# Nanobody design against a transcriptional regulator from Austwickia

Target, a transcriptional regulator from Austwickia (possibly one domain of it): MEEFNKLIHSPIRLKILALLAGTNQTTHAHLQEVLGISPQHLSKQLKLLSDKGLIVTFKARKEGGSETVVFATPRGLSEFKKHRATLLHILNSLDKSPR

Starting nanobody, numbered sequentially along the chain: QVQLQESGGGLVQPGGSLRLSCAASGSISSDDVPGWYRQAPGKQREPVAISNGVIFIWYAEPVKGRFTISRDNAQNKVYLQMNSLKPEDTAVYYCWLLNPYTGRKSWGQGTQVTVSS

This is the structural model for those sequences.
């Protein structure tokens, strides 16, 4: 069994990567809405992921201003999938206990 | 540390095409995240195209359908095919590469693209 990824095994960071595994990209504004956390809290969480190369953030122009795009890296998706597999393995082993 | 060098810029008429090339001094892995940024005179550098693999590519709205990012890992090169060029595309174009294991970002020196009637 592989060890847990402690960076990914966080309530907020796990949700961020789970969403990106389904969509590949999102925005800072959308994540604030979905996660229900302050912009400052979200930015701190995104920085932790970005510093480890699991996501990329960048500003993109849009009508009326700019938006911050959040984009998963191939490594970020791979590490999330490994973490998910580890969790599922643990849970499946417990569920199959012969009691 | 990967060094990046762009080529293929130049002067072109509106509606024309250019293919930018970016040569990397070291190996480019499938996990690397290549991209292109541009900087027009008096403006901030902005992202144009960022690849997360062959299927997952982000393009800036003004270039969608006209620009295509690609790469050739065997030759350690990243490309930007630019079609249907407009005067608004005039800028210095920079190659960009993220190493997702170190978090290191590399920039090229830039290549000038000028679209003028």
């Amino acid at each position: 069994m592989e060890e847990f990824n402690k960076l990914i095994h966080s309530p907020i960071r796990l949700k961020i990567l789970a969403l990106l595994a389904g969509t590949n990209q999102t925005t800072h504004a959308h994540l604030q809405e979905v996660l229900g956390i302050s912009p400052q809290h979200l930015s701190k969480q995104l920085k932790l992921l970005s510093d480890k190369g699991l996501i990329v953030t960048f500003k993109a122009r849009k009508e009326g201003g700019s938006e911050t795009v959040v984009f998963a890296t191939p490594r970020g998706l791979s590490e999330f999938k490994k973490h998910r597999a580890t969790l599922l393995h643990i849970l499946n082993s417990l569920d199959k206990s012969p009691r | 540390q990967v060094q990046l060098q762009e080529s293929g810029g130049g002067l072109v008429q509106p509606g024309g095409s250019l293919r930018l090339s970016c040569a990397a001094s070291g190996s480019i892995s499938s996990d690397d995240v290549p991209g292109w940024y541009r900087q027009a005179p008096g403006k901030q550098r902005e992202p144009v195209a960022i690849s997360n693999g062959v299927i997952f590519i982000w393009y800036a709205e003004p270039v969608k359908g006209r620009f295509t990012i690609s790469r050739d890992n065997a030759q350690n090169k990243v490309y930007l095919q630019m079609n249907s060029l407009k005067p608004e595309d005039t800028a210095v174009y920079y190659c960009w590469l993220l190493n997702p294991y170190t978090g290191r970002k590399s920039w090229g020196q830039g290549t000038q693209v000028t679209v003028s009637s």

Every structure and binding effect described here is predicted by computation, not measured.

## Candidate 1

Q: The binder's Gly103, in CDR3, only grazes the target's Asp51. What does G103P do?

A: The candidate is predicted to bind far more tightly and becomes the incumbent. Pro103 rests against the target's Asp51 and Gly53, while the binder's Asp31, Leu98 and Pro100 gain contacts with the target's Pro74, Val56 and Gly53, respectively. A side chain here probably fills empty space and helps seat the loop.

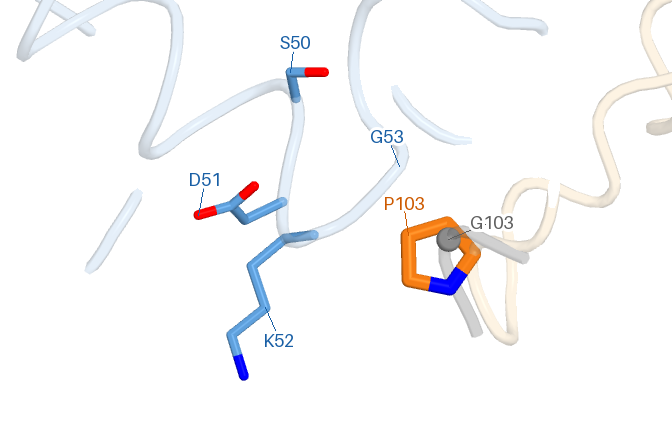
G103P beside the target's Asp51 and Gly53, with the old side chain gray, the new one orange and target residues blue. Dashes in these pictures mark polar contacts in a single prediction; the text counts only contacts that most of the models share.

## Candidate 2

Q: In CDR1, the binder's Val33 lies against the target's Thr73. How does V33T fare?

A: It is a much poorer predicted binder. Thr33 only brushes the target's Thr73 and Pro74, and the binder's Asp31 and Pro100 lose their respective contacts with Pro74 and Thr73. Threonine matches valine in shape, so its polar hydroxyl is the likely problem.

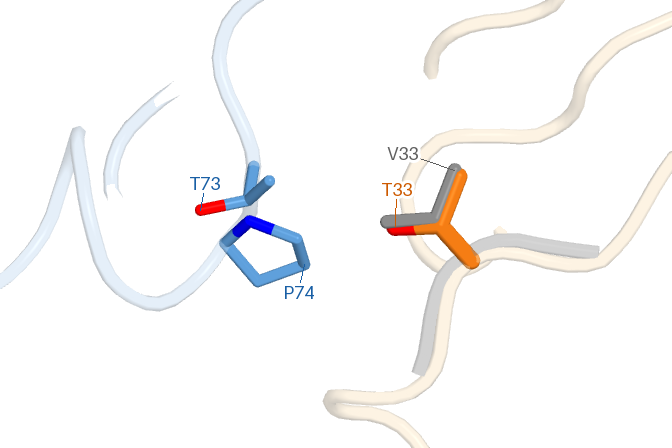
V33T with the target's Thr73 and Pro74.

## Candidate 3

Q: The binder's Tyr101, in CDR3, leans on the target's Arg75. What comes of Y101W?

A: The edit is predicted to be neutral, and the incumbent stays. Trp101 also leans on Arg75, though the binder's Pro103 slips off the target's Asp51. Either aromatic face seems to suit the arginine.

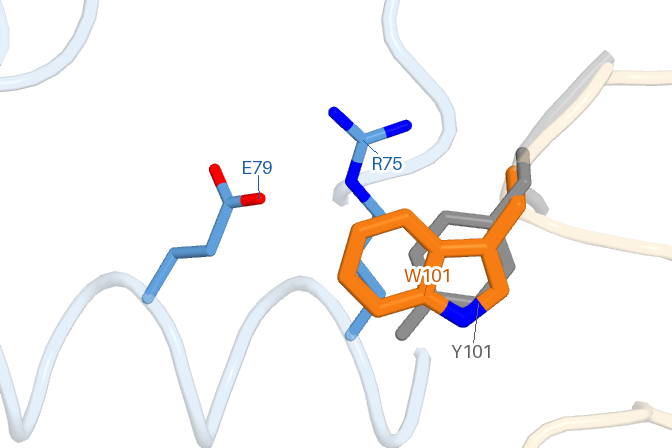
Y101W with the target's Arg75 and Glu79.

## Candidate 4

Q: The binder's Pro100, in CDR3, touches the target's Gly53, Thr73 and Arg75, with a backbone hydrogen bond to Arg75. What about P100V?

A: Binding is predicted to weaken. Val100 keeps the hydrogen bond and the packing on Thr73 and Arg75, but leaves Gly53. Proline's ring may hold the loop in a shape that fits this surface.

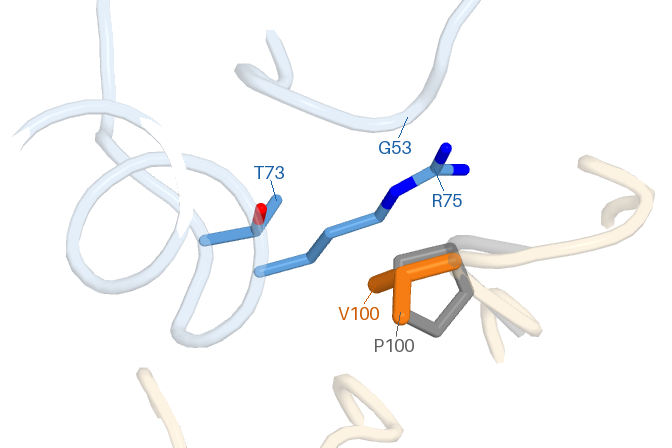
P100V with the target's Gly53, Thr73 and Arg75.

## Candidate 5

Q: In CDR2, the binder's Trp58 covers the target's strand residues Phe58, Ala60 and Val69. What follows from W58V?

A: The edit is predicted to be very harmful, and no reliable model of the complex emerges. Valine is probably too small to cover this hydrophobic patch.

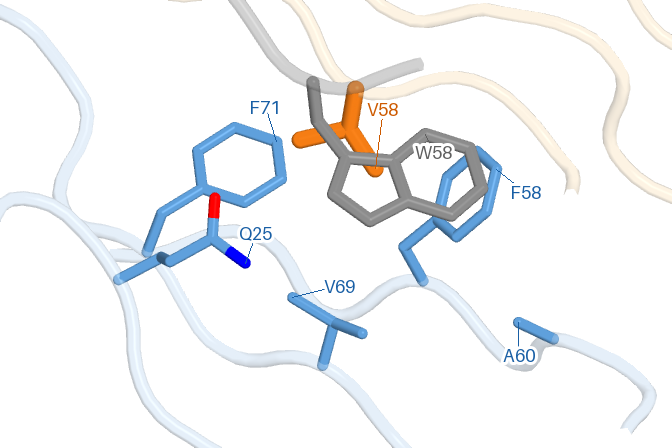
W58V with the target's Phe58, Ala60, Val69 and Phe71.

## Candidate 6

Q: The binder's Asn52, in CDR2, contacts the target's Phe71, Thr73 and Pro74 and hydrogen-bonds to the backbone of Ala72. How does N52P compare?

A: It is predicted to bind about as tightly, so the incumbent holds. Pro52 keeps only the Phe71 contact, and the binder's Trp58 replaces its Ile50 against that same ring. The hydrogen bond appears dispensable, perhaps because the repacking compensates.

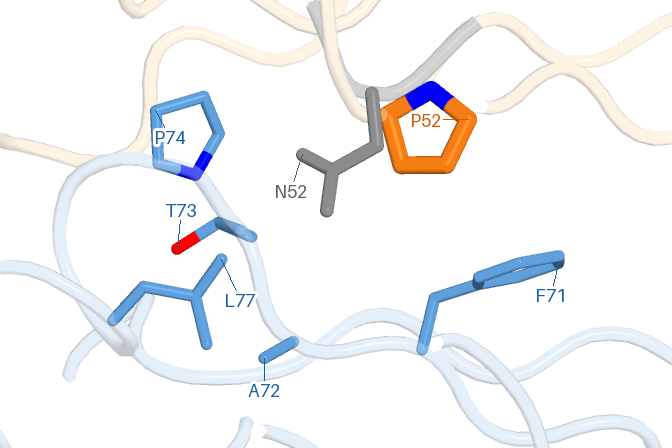
N52P with the target's Phe71, Ala72, Thr73 and Pro74.

## Candidate 7

Q: In the binder's CDR3, Tyr101 meets the target's Arg75, Pro103 meets its Asp51 and Gly53, and Lys105 has no lasting contact. What does Y101W+P103V+K105Q do?

A: Together the edits are predicted to be harmless, but they are not kept. Trp101 stays on Arg75, Val103 shifts to the target's Lys52, and Gln105 remains free. The binder's Asp31 leaves the target's Pro74. Position 103 apparently need not be proline.

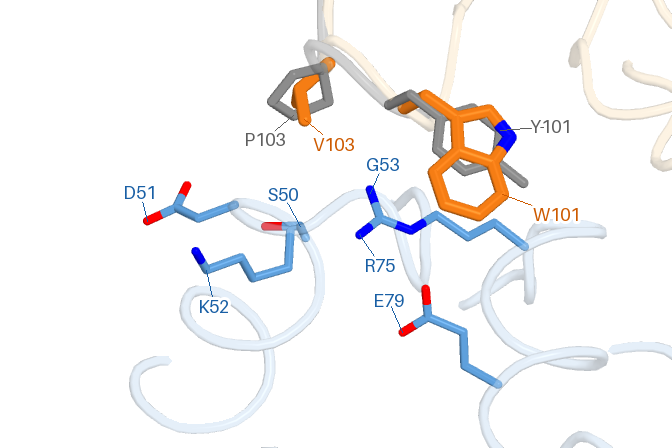
P103V and Y101W with the target's Asp51, Lys52 and Arg75.

## Candidate 8

Q: The binder's Ser30, in CDR1, just skims the target's Pro74. What is the effect of S30G?

A: Predicted binding is unchanged, as is the incumbent. Gly30 skims Pro74 too, so the serine side chain probably adds little. The binder's Lys43 moves away from the target's like-charged Arg61, with no evident benefit.

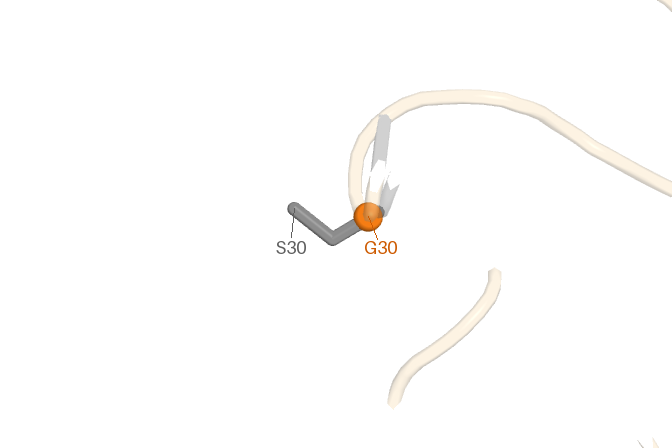
S30G, with no target residue near enough to draw.

## Candidate 9

Q: The binder's Asn52 sits along the target's Phe71 to Pro74, Trp58 on its hydrophobic strand patch, and Pro100 against its Gly53, Thr73 and Arg75. How does N52M+W58F+P100Y fare?

A: This candidate is predicted to bind far more weakly, and its placement on the target is uncertain. Several contact sites change at once, so no single edit can be blamed.

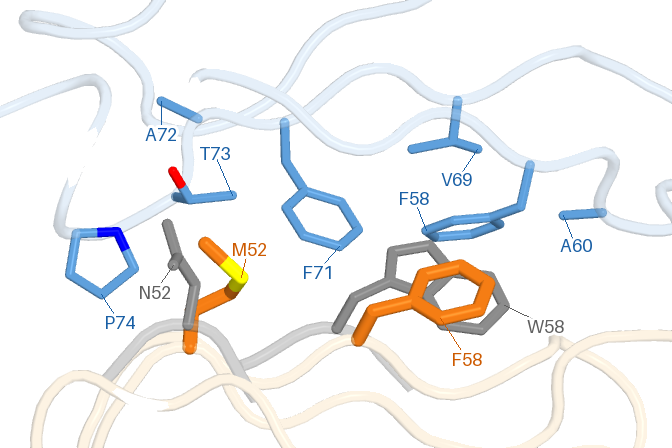
N52M and W58F with the target's Phe58, Ala60, Phe71 and Pro74.

## Candidate 10

Q: In the binder's CDR3, Leu98 touches the target's Val56, Asn99 has no stable partner, and Pro103 touches the target's Asp51 and Gly53. What about L98F+N99D+P103V?

A: The combination is predicted to be beneficial, and all three edits enter the incumbent. Phe98 reaches the target's Gly53 and Thr73, Asp99 stays free, and Val103 rests on Asp51. The phenyl ring may fill the space over the glycine, though no edit's share is isolated.

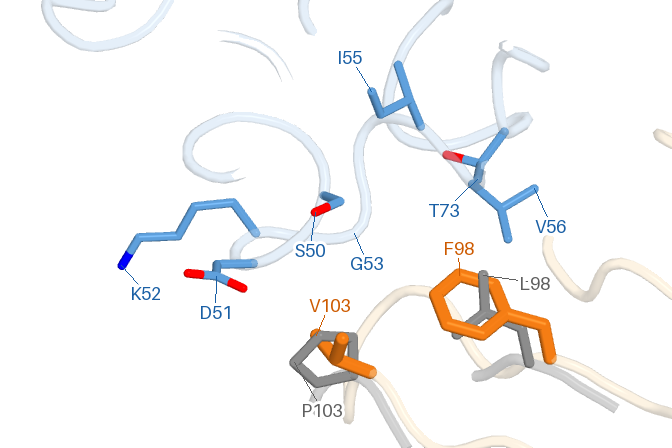
P103V and L98F with the target's Asp51, Gly53, Val56 and Thr73.

## Candidate 11

Q: The binder's Asp32 (CDR1) has no regular contact, Ser51 (CDR2) grazes the target's Phe71, and Pro100 meets the target's Gly53, Thr73 and Arg75. What comes of D32M+S51I+P100H?

A: The result is a far poorer predicted binder. His100 keeps proline's contacts, Met32 and Ile51 make no steady ones, and the binder's Arg38 nears the target's like-charged Arg61. The contacts do not explain so large a loss; altered loop shapes might.

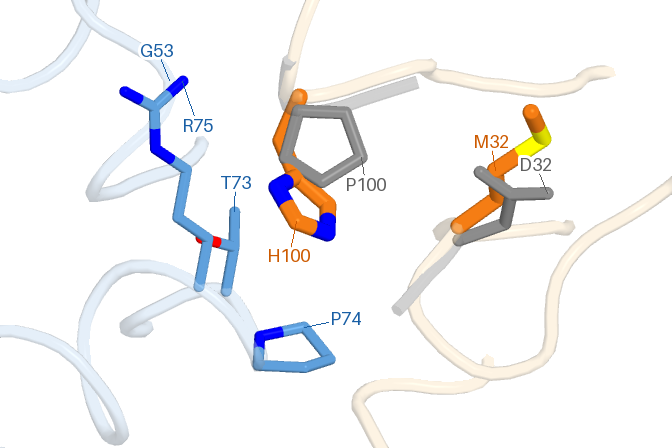
P100H and D32M with the target's Gly53, Thr73, Pro74 and Arg75.

## Candidate 12

Q: The binder's Ile55, in CDR2, has no persistent contact in the incumbent. What does I55L do?

A: It is predicted to be neutral and is left behind. Leu55 is equally unengaged, which probably explains the tolerance. The binder's Arg38 again approaches the target's Arg61, here without apparent cost.

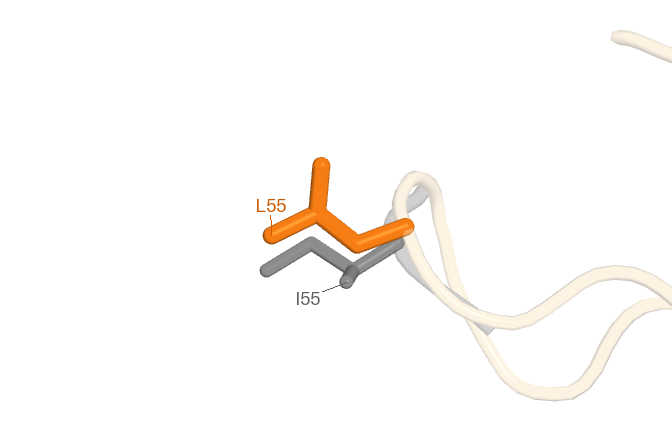
I55L, with no target residue within drawing range.

## Candidate 13

Q: The binder's Tyr101 still lies on the target's Arg75. How does Y101W fare in the remodelled CDR3?

A: Predicted binding again holds level, and tyrosine stays. Trp101 keeps the Arg75 contact, and the binder's Arg38 nears the target's Arg61. The larger ring seems to offer nothing extra.

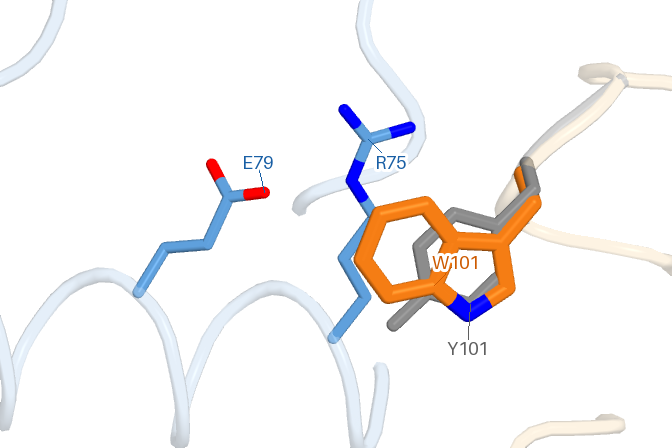
Y101W beside the target's Arg75 and Glu79.

## Candidate 14

Q: The binder's Val54, in CDR2, makes no lasting contact with the target. What follows from V54D?

A: The candidate is predicted to bind more tightly and takes over as incumbent. Asp54 has no steady contact either, but its neighbours do: the binder's Ile55 settles on the target's Pro74 and Leu77, and its Phe56 on the target's Phe71. The binder's Trp58 leaves the target's Val69. Aspartate, common in turns, may favor a loop shape that brings these hydrophobic side chains into place.

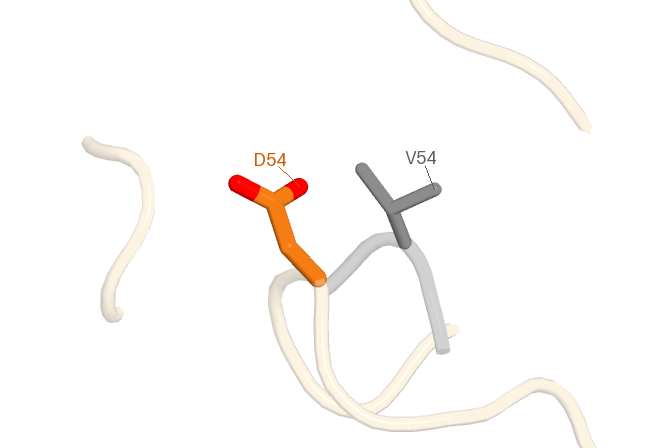
V54D, with no target residue close enough to show.

## Candidate 15

Q: The binder's Ser30 still only brushes the target's Pro74. How does S30D compare?

A: The edit is predicted to be harmless, without displacing the incumbent. Asp30 brushes Pro74 just as lightly. Like glycine earlier, it suggests that this peripheral position is permissive.

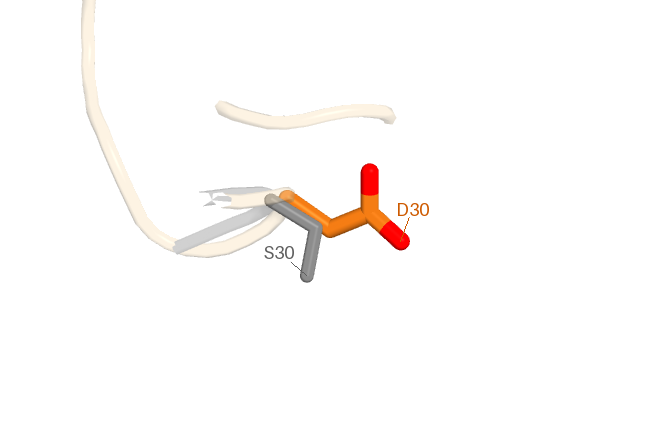
S30D, with no target residue near enough to appear.

## Candidate 16

Q: In the incumbent, the binder's Phe98 lies across the target's Gly53, Val56 and Thr73. What is the effect of F98W?

A: It is predicted to be deleterious. Trp98 holds Val56 but loses Gly53 and Thr73, suggesting that the double ring is too bulky to sit where phenylalanine does.

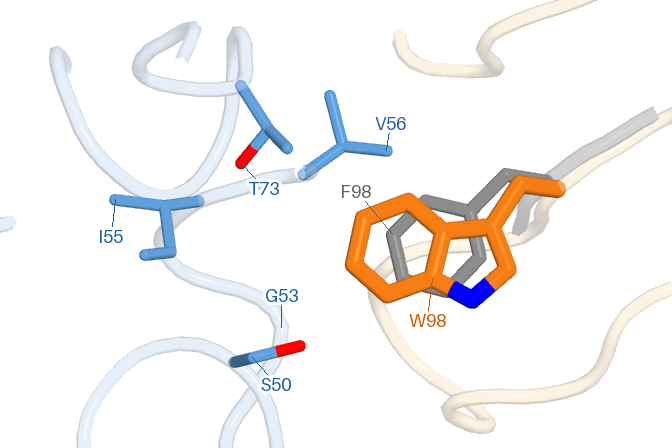
F98W with the target's Gly53, Val56 and Thr73.

## Candidate 17

Q: In the binder's CDR2, Ile55 touches the target's Pro74 and Leu77, Phe56 its Asn24, Gln25 and Phe71, and Trp58 its Phe58, Ala60 and Phe71. What does I55V+F56Y+W58F do?

A: Weaker binding is predicted. Val55 loses hold, Tyr56 shifts to the target's Thr23 and Asn24, and the binder's new Phe58 no longer reaches Phe71. The binder's Asn52 gains a hydrogen bond to Asn24 and a contact with Pro74. Lost hydrophobic packing probably outweighs these gains, though the edits cannot be separated.

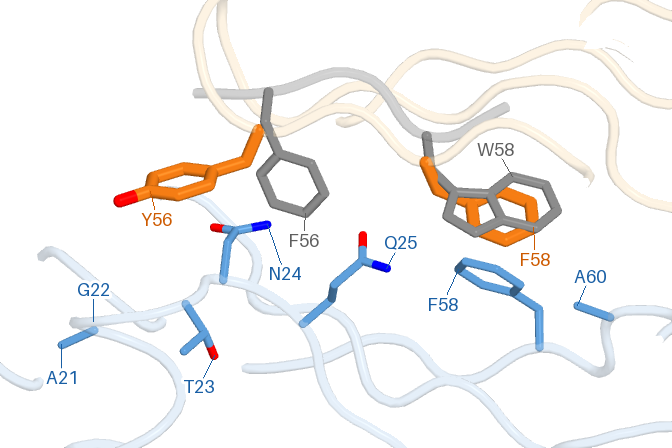
W58F and F56Y with the target's Thr23, Asn24, Phe58 and Ala60.

## Candidate 18

Q: The binder's Gly53 (CDR2) grazes the target's Pro74, Phe56 meets its Asn24, Gln25 and Phe71, and Val103 meets its Asp51 and Lys52. How does G53S+F56W+V103R fare?

A: The set is predicted to be strongly deleterious. Ser53 has no stable contact, Trp56 keeps the same partners, and Arg103 adds packing on the target's Gly53 and a hydrogen bond to Asp51's backbone. However, the binder's Ile55 leaves the target's Pro74 and Leu77, and its Trp58 trades the target's Phe71 for Val69. A disturbed CDR2 may be responsible, but no edit is isolated.

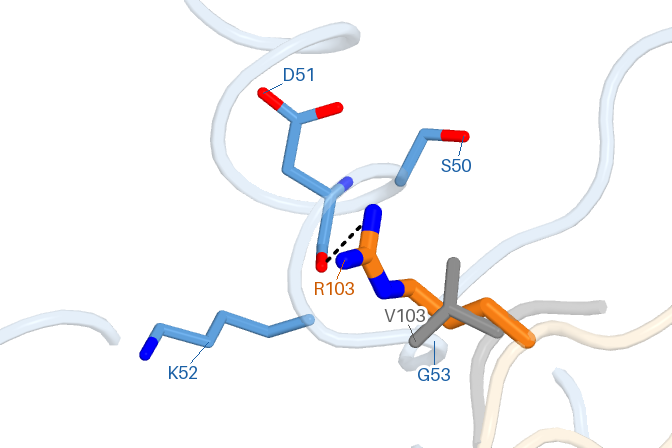
V103R with the target's Asp51, Lys52 and Gly53.

## Candidate 19

Q: The binder's Ile55 rests on the target's helical Pro74 and Leu77. What comes of I55F?

A: The candidate is predicted to bind more weakly. Phe55 only skims the target's Asn24 and Leu77. The binder's Asn52 gains Pro74, while its Trp96 loses the target's Val56. Now that position 55 is engaged, a rigid ring seems to fit less well than isoleucine.

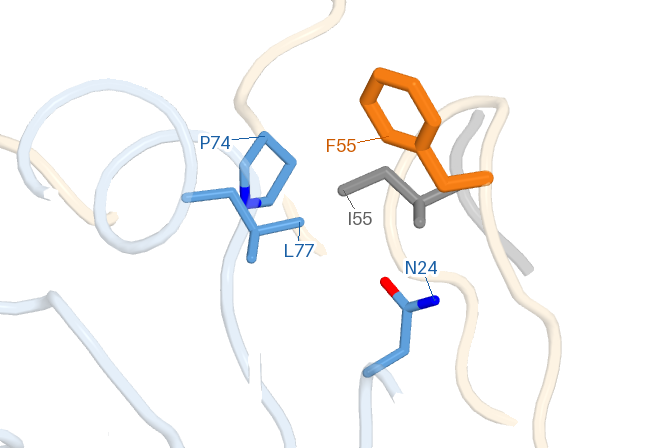
I55F with the target's Asn24, Pro74 and Leu77.

## The best design

Candidate 14 is the best overall. It carries V54D+L98F+N99D+G103V, has a confidently modelled interface, and is predicted to bind far more tightly than the start.

Its sequence: QVQLQESGGGLVQPGGSLRLSCAASGSISSDDVPGWYRQAPGKQREPVAISNGDIFIWYAEPVKGRFTISRDNAQNKVYLQMNSLKPEDTAVYYCWLFDPYTVRKSWGQGTQVTVSS

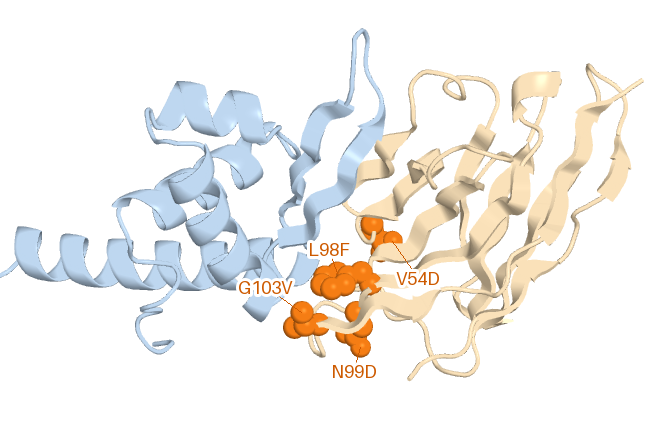
The final complex, with the target pale blue, the binder pale orange and side chains that differ from the start as orange spheres.

## What this target wants

The predictions favor hydrophobic cover of the target's strands. The binder's Pro47, Ile50, Phe56 and a large ring at Trp58 gather around the target's Phe58, Ala60 and Phe71, while the binder's Ile55 meets the target's Pro74 and Leu77, apparently helped by aspartate at binder position 54. The framework's Glu46 forms a salt bridge with the target's Arg61, though no edit tests it.

In the binder's CDR3, they favor Phe98 across the target's Gly53, Val56 and Thr73, Pro100 and an aromatic residue at 101 against the target's Arg75, and a compact nonpolar side chain at 103 beside the target's Asp51. Binder position 30 is permissive, and 52 accepts proline.

They disfavor threonine for the binder's Val33, shrinking Trp58, replacing Pro100, and enlarging Phe98 or Ile55. New hydrogen bonds do not rescue the candidates that lose CDR2's hydrophobic packing.